User: The target is a metalloregulator ArsR/SmtB family transcription factor from Pseudomonadota: MEINTYSSSSTLSDAVQMLAALAQEIRLSIFRLLVQTGPEGLPAGQIAQTLSIAASTLSFHLAHLSKAGLIKAHSSGRQIIYSPNFSRMQLLTDYLLENCCQGKACTATAPKNGFPSTSSTQSKKRPLKTC

My starting design is a 94-residue minibinder: NLADRRMAIEIREFMTEYIREEEAKLRNPDITEEEVEENIFIGQLVANMLRQMRDEYAESNPELARMIQRYIRIARRLIRRFRRKLRELRRAAQ

Computed backbone of the complex, before any changes:
């Protein structure tokens, strides 16, 4: 039996939990807002105001995201600031792409500079693992 | 009302899964000090979320508020169990 099978099994459960937490429109909106804000994060009041959602609704969805490990919270003065857990998101991304294409690189554009055809040059999207 | 019943189901489902996961972590002999600290913090967030929701329903739906109050007590007990585990881990390290 392969050792990697057991590790993949554990990572599978984590991936499912993270995807389930993101599979809701309000939670996905919260997470994307926090990612776009970056590591400095936002207090709950500003999240609620920006997304026009009630405070109790936000609290419930923040608890969901926190339980899944997708966001962190820390004290800053009198406020609790929420920010994304970039390393957990990186783990999810790595898991989803692990052993892609039977171990071959998934390069539709293998010729130049090693940049794949992910549309990153045409997209305004940021890499997930930027600080 | 229908919105309240839906919220009660969502809270119950969230808390059922949360309690199950936290109980399993408390039984994990390999749990690290950092994992324990993280779960204390998460428990505090869950308890704060529950208190906010309980207060919001206190007049309009007292039955729902009472259910939430029971979950607050469970969350607080879980926090205490993790704090005891943290002390045990710190004592074993030094």
């Amino acid at each position: 039996m392969e050792i990697n099978t057991y590790s993949s099994s554990s990572t599978l459960s984590d991936a499912v939990q993270m995807l389930a937490a993101l599979a809701q429109e309000i939670r996905l909106s919260i997470f994307r807002l926090l990612v776009q804000t970056g590591p400095e994060g936002l207090p709950a009041g500003q999240i609620a105001q920006t997304l026009s959602i009630a405070a109790s609704t936000l609290s419930f969805h923040l608890a969901h995201l926190s339980k899944a490990g997708l966001i962190k919270a820390h004290s800053s003065g009198r406020q609790i600031i929420y920010s994304p857990n970039f390393s957990r998101m990186q783990l999810l991304t790595d898991y989803l792409l692990e052993n892609c294409c039977q171990g071959k690189a998934c390069t539709a554009t293998a010729p130049k500079n090693g940049f794949p055809s992910t549309s990153s040059t045409q997209s305004k999207k940021r890499p997930l693992k930027t600080c | 009302n229908l919105a309240d019943r839906r919220m009660a189901i969502e809270i119950r489902e969230f808390m059922t899964e949360y309690i199950r996961e936290e109980e399993a972590k408390l039984r994990n002999p390999d749990i690290t000090e950092e994992e324990v600290e993280e779960n204390i913090f998460i428990g505090q967030l869950v308890a704060n979320m529950l208190r906010q929701m309980r207060d919001e329903y206190a007049e309009s739906n007292p039955e729902l508020a009472r259910m939430i109050q029971r979950y607050i007590r469970i969350a607080r007990r879980l926090i205490r169990r993790f704090r005891r585990k943290l002390r045990e881990l710190r004592r074993a390290a030094q």

Where does it sit on the target?

Advisor: Mostly along the target helix bearing S56, S59, F60, A63, H64 and K67. From binder helix 1, E10 and F14 lie against target F60, while F14, Y18 and E21 meet target K67. From binder helix 2, M49 and M53 also touch F60, Q52 and E56 hydrogen-bond to target S59 and S56 respectively, and F41 reaches A73 on a target strand. All structures and effects described here are a model's predictions, unverified by measurement.

User: If the binder mutation Y18R were made, would binding suffer?

Advisor: Yes, predicted binding suffers badly. Y18, in helix 1, rests against target K67, and with arginine there the binder has no reliable placement. An aromatic ring can lie along the hydrocarbon part of a lysine, so this variant probably trades useful packing for repulsion between positive charges.

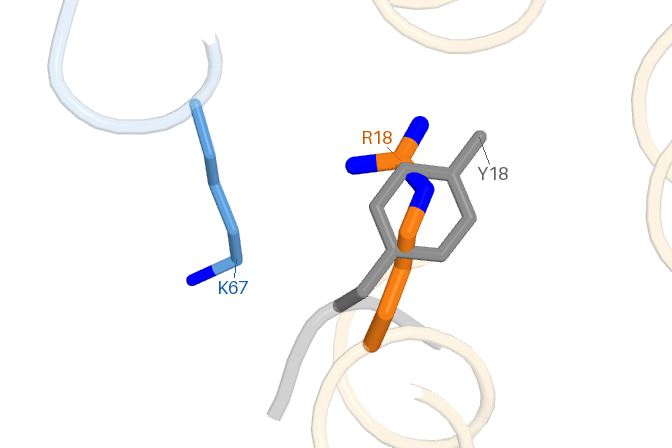
Y18R beside target K67, with the old side chain in gray, the new one in orange and the target in blue. Throughout, dashed lines are the polar contacts of just the one model drawn; the text goes by what most predictions agree on, which may be fewer bonds.

User: Can you tell me whether F14K with Y18F damages the interface?

Advisor: Yes, binding is expected to be far weaker. Binder F14 spans target F60, A63, H64 and K67, and Y18 adjoins K67. With both changed, the model cannot settle on a complex. Putting a charge in place of the central F14 ring looks more disruptive than removing a hydroxyl from Y18, but the paired mutations cannot be judged separately.

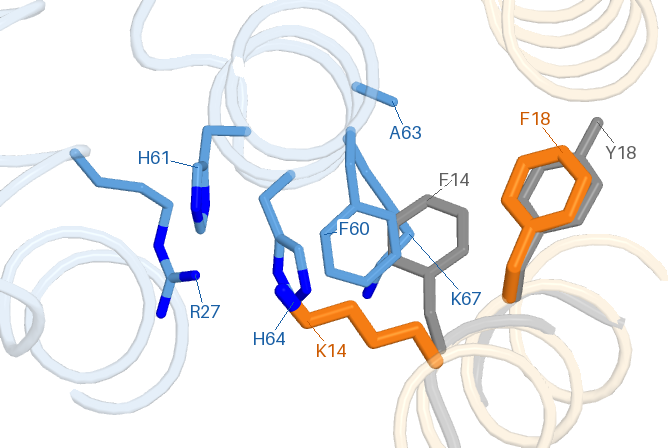
F14K and Y18F laid onto the earlier design's pose, with target R27, F60, H61, A63, H64 and K67.

User: What would you expect from I11R together with E56R?

Advisor: Expect weaker binding. I11, in helix 1, only grazes target F60, while binder E56, in helix 2, hydrogen-bonds to target S56. How the variant docks is uncertain. Two long, positive side chains may fit poorly at this end of the site, though either could be responsible.

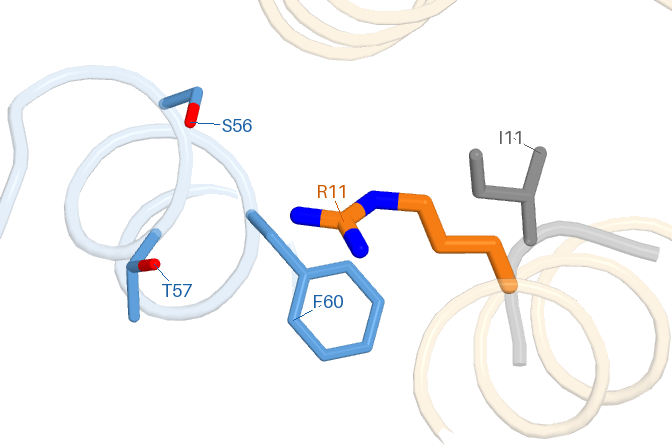
I11R near target S56, T57 and F60.

User: Quick question: does R5E make the binder bind better?

Advisor: No, predicted binding stays about the same. This helix 1 position makes no lasting target contact as arginine or glutamate, which may be why reversing its charge matters little. The starting sequence remains the best design so far.

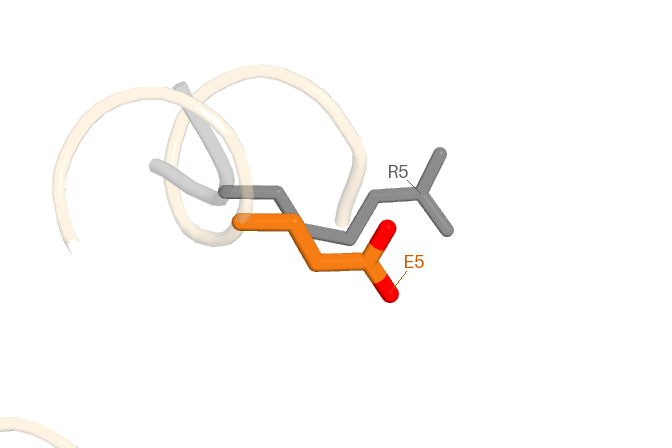
R5E, with no target residue close enough to draw.

User: Would the M53F variant hurt the binder's grip?

Advisor: No, it greatly improves the modelled grip. In helix 2, M53 touches target F60, whereas F53 lies against both F60 and S56. A broad, rigid ring plausibly fits beside the target's aromatic ring better than flexible methionine does. Elsewhere, binder I42 gains contact with target S66 and binder L45 with target Y82, while binder M49 loses target A63. This becomes the best design so far.

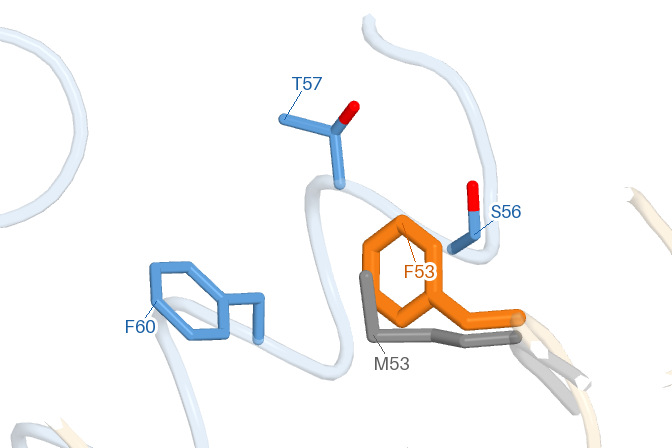
M53F beside target S56, T57 and F60.

User: Would adding E21I give me a better binder than I have now?

Advisor: No, a far worse one is predicted. In the best design so far, E21 on helix 1 forms a salt bridge with target K67 and a hydrogen bond to target Q17. Isoleucine still touches K67 but can make neither polar interaction, suggesting that packing alone is a poor substitute here.

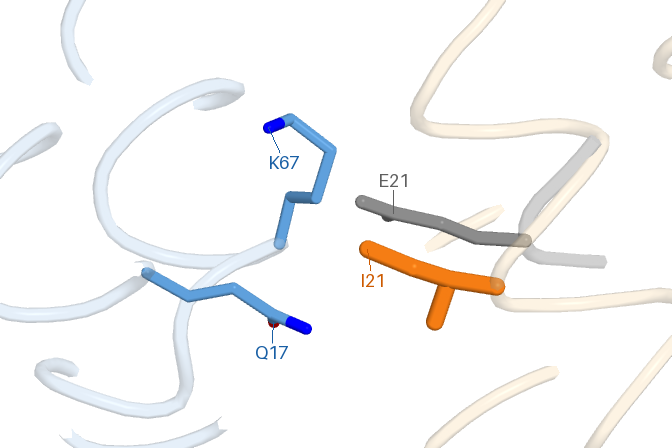
E21I with target Q17 and K67.

User: If F53A were made, would binding suffer?

Advisor: Yes, computed binding falls sharply. Binder F53 covers target S56 and F60, and trimming it to a methyl group leaves no convincing bound arrangement. Alanine is presumably too short to reach that surface. Together with M53F, this points to position 53 as an anchor.

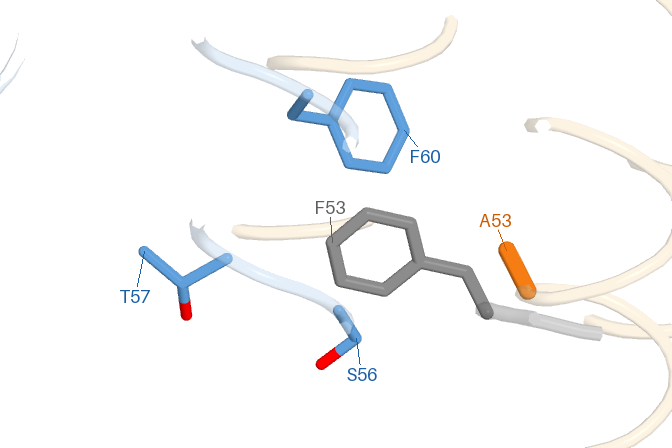
F53A near target S56, T57 and F60.

User: Could you tell me whether E21F plus F41D harms the interface?

Advisor: Yes, predicted binding suffers. Binder F21 leans on target Q17, but the hydrogen bond to it and the salt bridge to target K67 are gone. In helix 2, F41 lies against target A73 and I80, whereas D41 holds no stable contact, as might be expected of a short acid facing nonpolar residues. Binder L45 does gain target A63. Either mutation could cause the decline, and the contacts do not explain why it is smaller than with E21I alone.

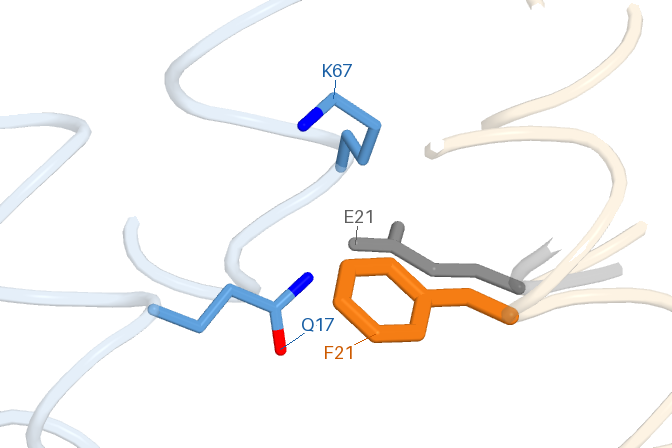
E21F with target Q17 and K67.

User: What should I expect if M49W is applied?

Advisor: Expect much weaker binding. M49, in helix 2, sits against target S59 and F60. Tryptophan keeps both and adds target A63, but binder I42 loses its contact with target S66. The bulky ring may prop the helices apart, so touching more residues locally need not mean a better overall fit.

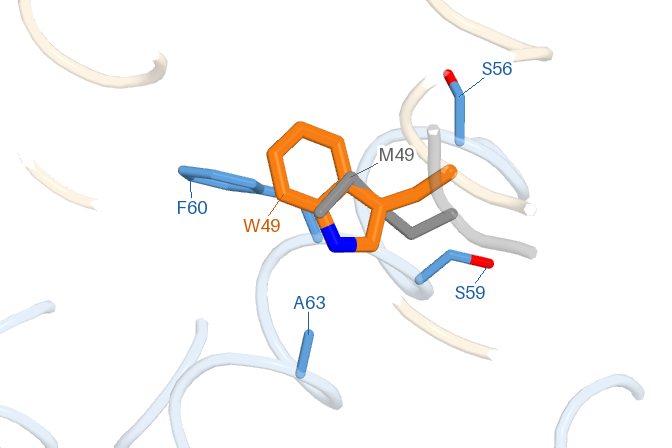
M49W among target S56, S59, F60 and A63.

User: Does E10W make it bind the target better?

Advisor: No, it is predicted to bind far worse. E10, in helix 1, rests against target F60, and with tryptophan the binder's position becomes uncertain. Another ring beside F60 might sound attractive, but there may be room only for a slimmer side chain.

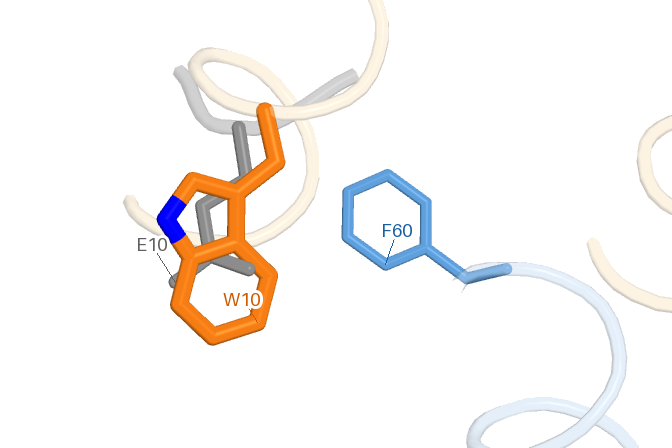
E10W beside target F60.

User: Would I42L weaken the binder's hold?

Advisor: No, it strengthens the predicted hold. I42, in helix 2, touches target S66, and leucine reaches target K67 as well. The two side chains are the same size, but leucine branches farther from the backbone, which may improve the fit, and it generally suits helices better. I42L joins M53F in the best design so far.

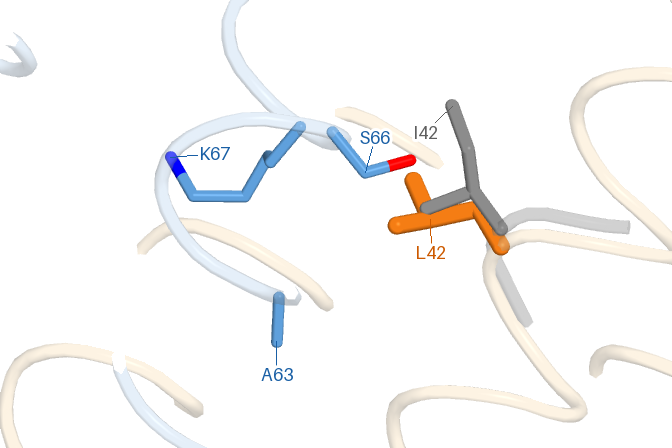
I42L with target A63, S66 and K67.

User: Would ordering that design with A47L get me a better binder?

Advisor: No, the prediction is an equivalent binder. Although position 47 is on helix 2, neither alanine nor leucine there consistently touches the target, so the added hydrophobic bulk apparently has nothing to offer the interface. A47 stays.

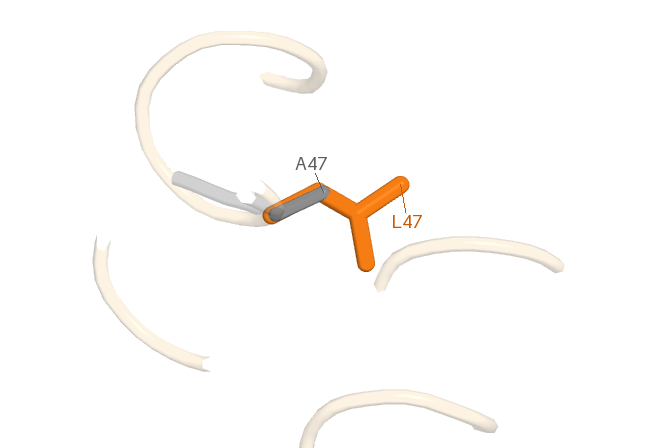
A47L, with no target residue near enough to show.

User: If I made Q52M, would binding suffer?

Advisor: No, it is expected to hold steady. Q52, in helix 2, lies against target S56 and hydrogen-bonds to its backbone and to target S59. Methionine gives up those bonds and rests on target A55 and S56. The packing may compensate, or the bonds may be worth little in competition with water. The mutation is not carried forward.

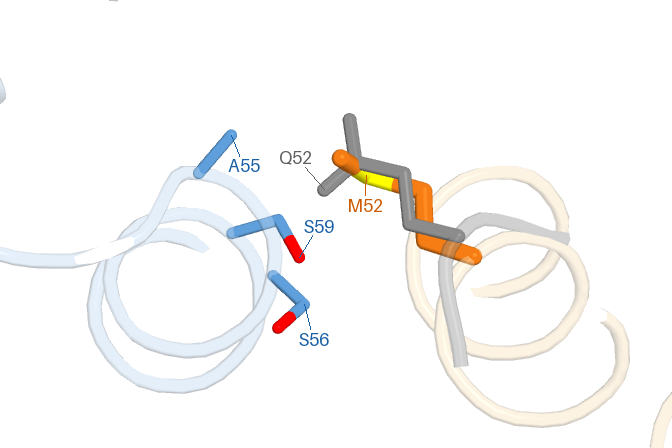
Q52M beside target A55, S56 and S59.

User: Can you say whether F41M with L45V damages the interface?

Advisor: No, the pair benefits predicted binding. Both sit where helix 2 meets the target's strands. Binder F41 touches target A73 and I80, while M41 touches A73 and H74. Binder V45 keeps leucine's contact with target Y82 and adds target A63. Binder M49 also regains A63, though Q52 loses its hydrogen bond to target S59. Smaller nonpolar side chains may let the helix settle more snugly, but neither mutation can be credited alone. Both enter the best design so far.

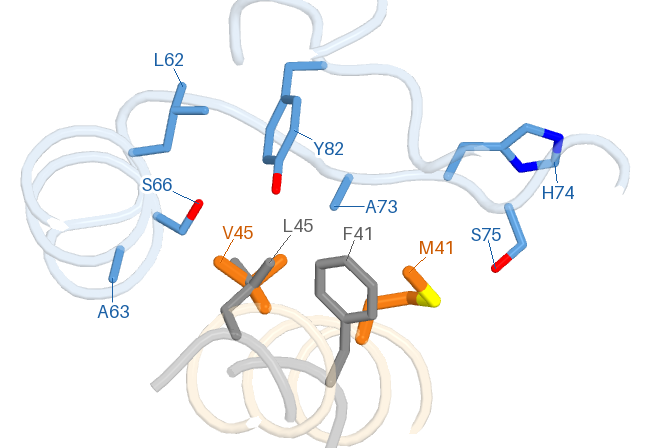
F41M and L45V with target L62, A63, S66, A73, H74, S75 and Y82.

User: What would you expect from Y18W?

Advisor: Expect roughly unchanged binding. Tryptophan lies against target K67 as tyrosine does. Given the large predicted loss with arginine, this helix 1 position seems to favor an aromatic face beside the lysine, with no benefit from a larger ring. Y18 is kept.

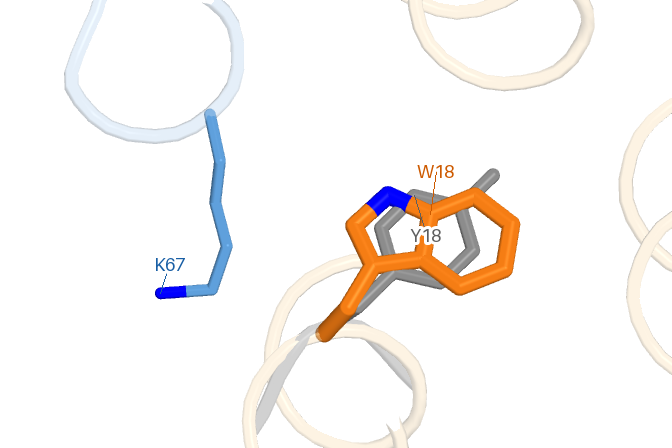
Y18W beside target K67.

User: Quick question: does E21D improve binding?

Advisor: No, computed binding stays about level. The shorter aspartate keeps the salt bridge to target K67 but drops the hydrogen bond to target Q17. Since both variants with a nonpolar residue here fare worse, the negative charge probably matters more than that hydrogen bond. The best design so far retains E21.

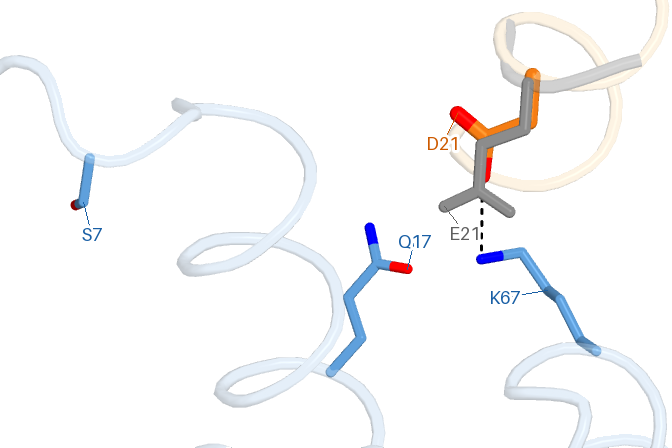
E21D with target S7, Q17 and K67.

User: Would a variant with R20H and E56D hurt the grip?

Advisor: No, modelled binding holds steady. Position 20, in helix 1, has no persistent target contact with either side chain. In helix 2, binder D56 hydrogen-bonds to target S56 just as E56 does, so either acid seems able to serve. Neither mutation is adopted.

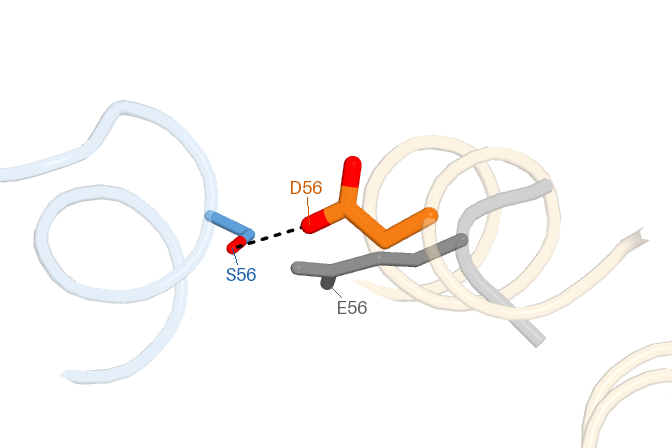
E56D on the binder beside target S56.

User: Which design is best overall?

Advisor: The one carrying F41M, I42L, L45V and M53F. It is predicted to bind far better than the start, and its interface is modelled with confidence. Its sequence is: NLADRRMAIEIREFMTEYIREEEAKLRNPDITEEEVEENIMLGQVVANMLRQFRDEYAESNPELARMIQRYIRIARRLIRRFRRKLRELRRAAQ

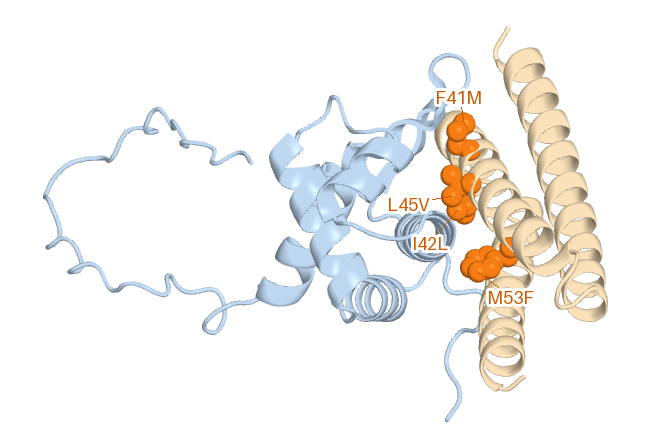
The whole final complex, with the target in pale blue, the binder in pale orange and the side chains changed by F41M, I42L, L45V and M53F as orange spheres.

User: So what does this target want from a binder?

Advisor: The predictions favor close packing around target F60, supplied by binder E10, F14, M49 and F53. Phenylalanine at 53 brings the largest gain, while positions 10 and 49 do much better with their slender side chains than with tryptophan.

Around target K67, they favor an aromatic ring at binder position 18, an acid of either length at 21 and leucine at 42. Toward target A63, A73, H74 and Y82, they favor moderately sized nonpolar residues, with binder M41 and V45 supported only as a pair. An acid at binder position 56 preserves the hydrogen bond to target S56. Binder positions 5, 20, 47 and 52 tolerate the substitutions tried without gaining from them.

The predictions argue against shrinking binder F53 to alanine, crowding positions 10 or 49, putting arginine at 18 or removing the negative charge at 21. Lysine at 14, aspartate at 41 and arginine at 11 or 56 are also suspect, although each appears only alongside another mutation.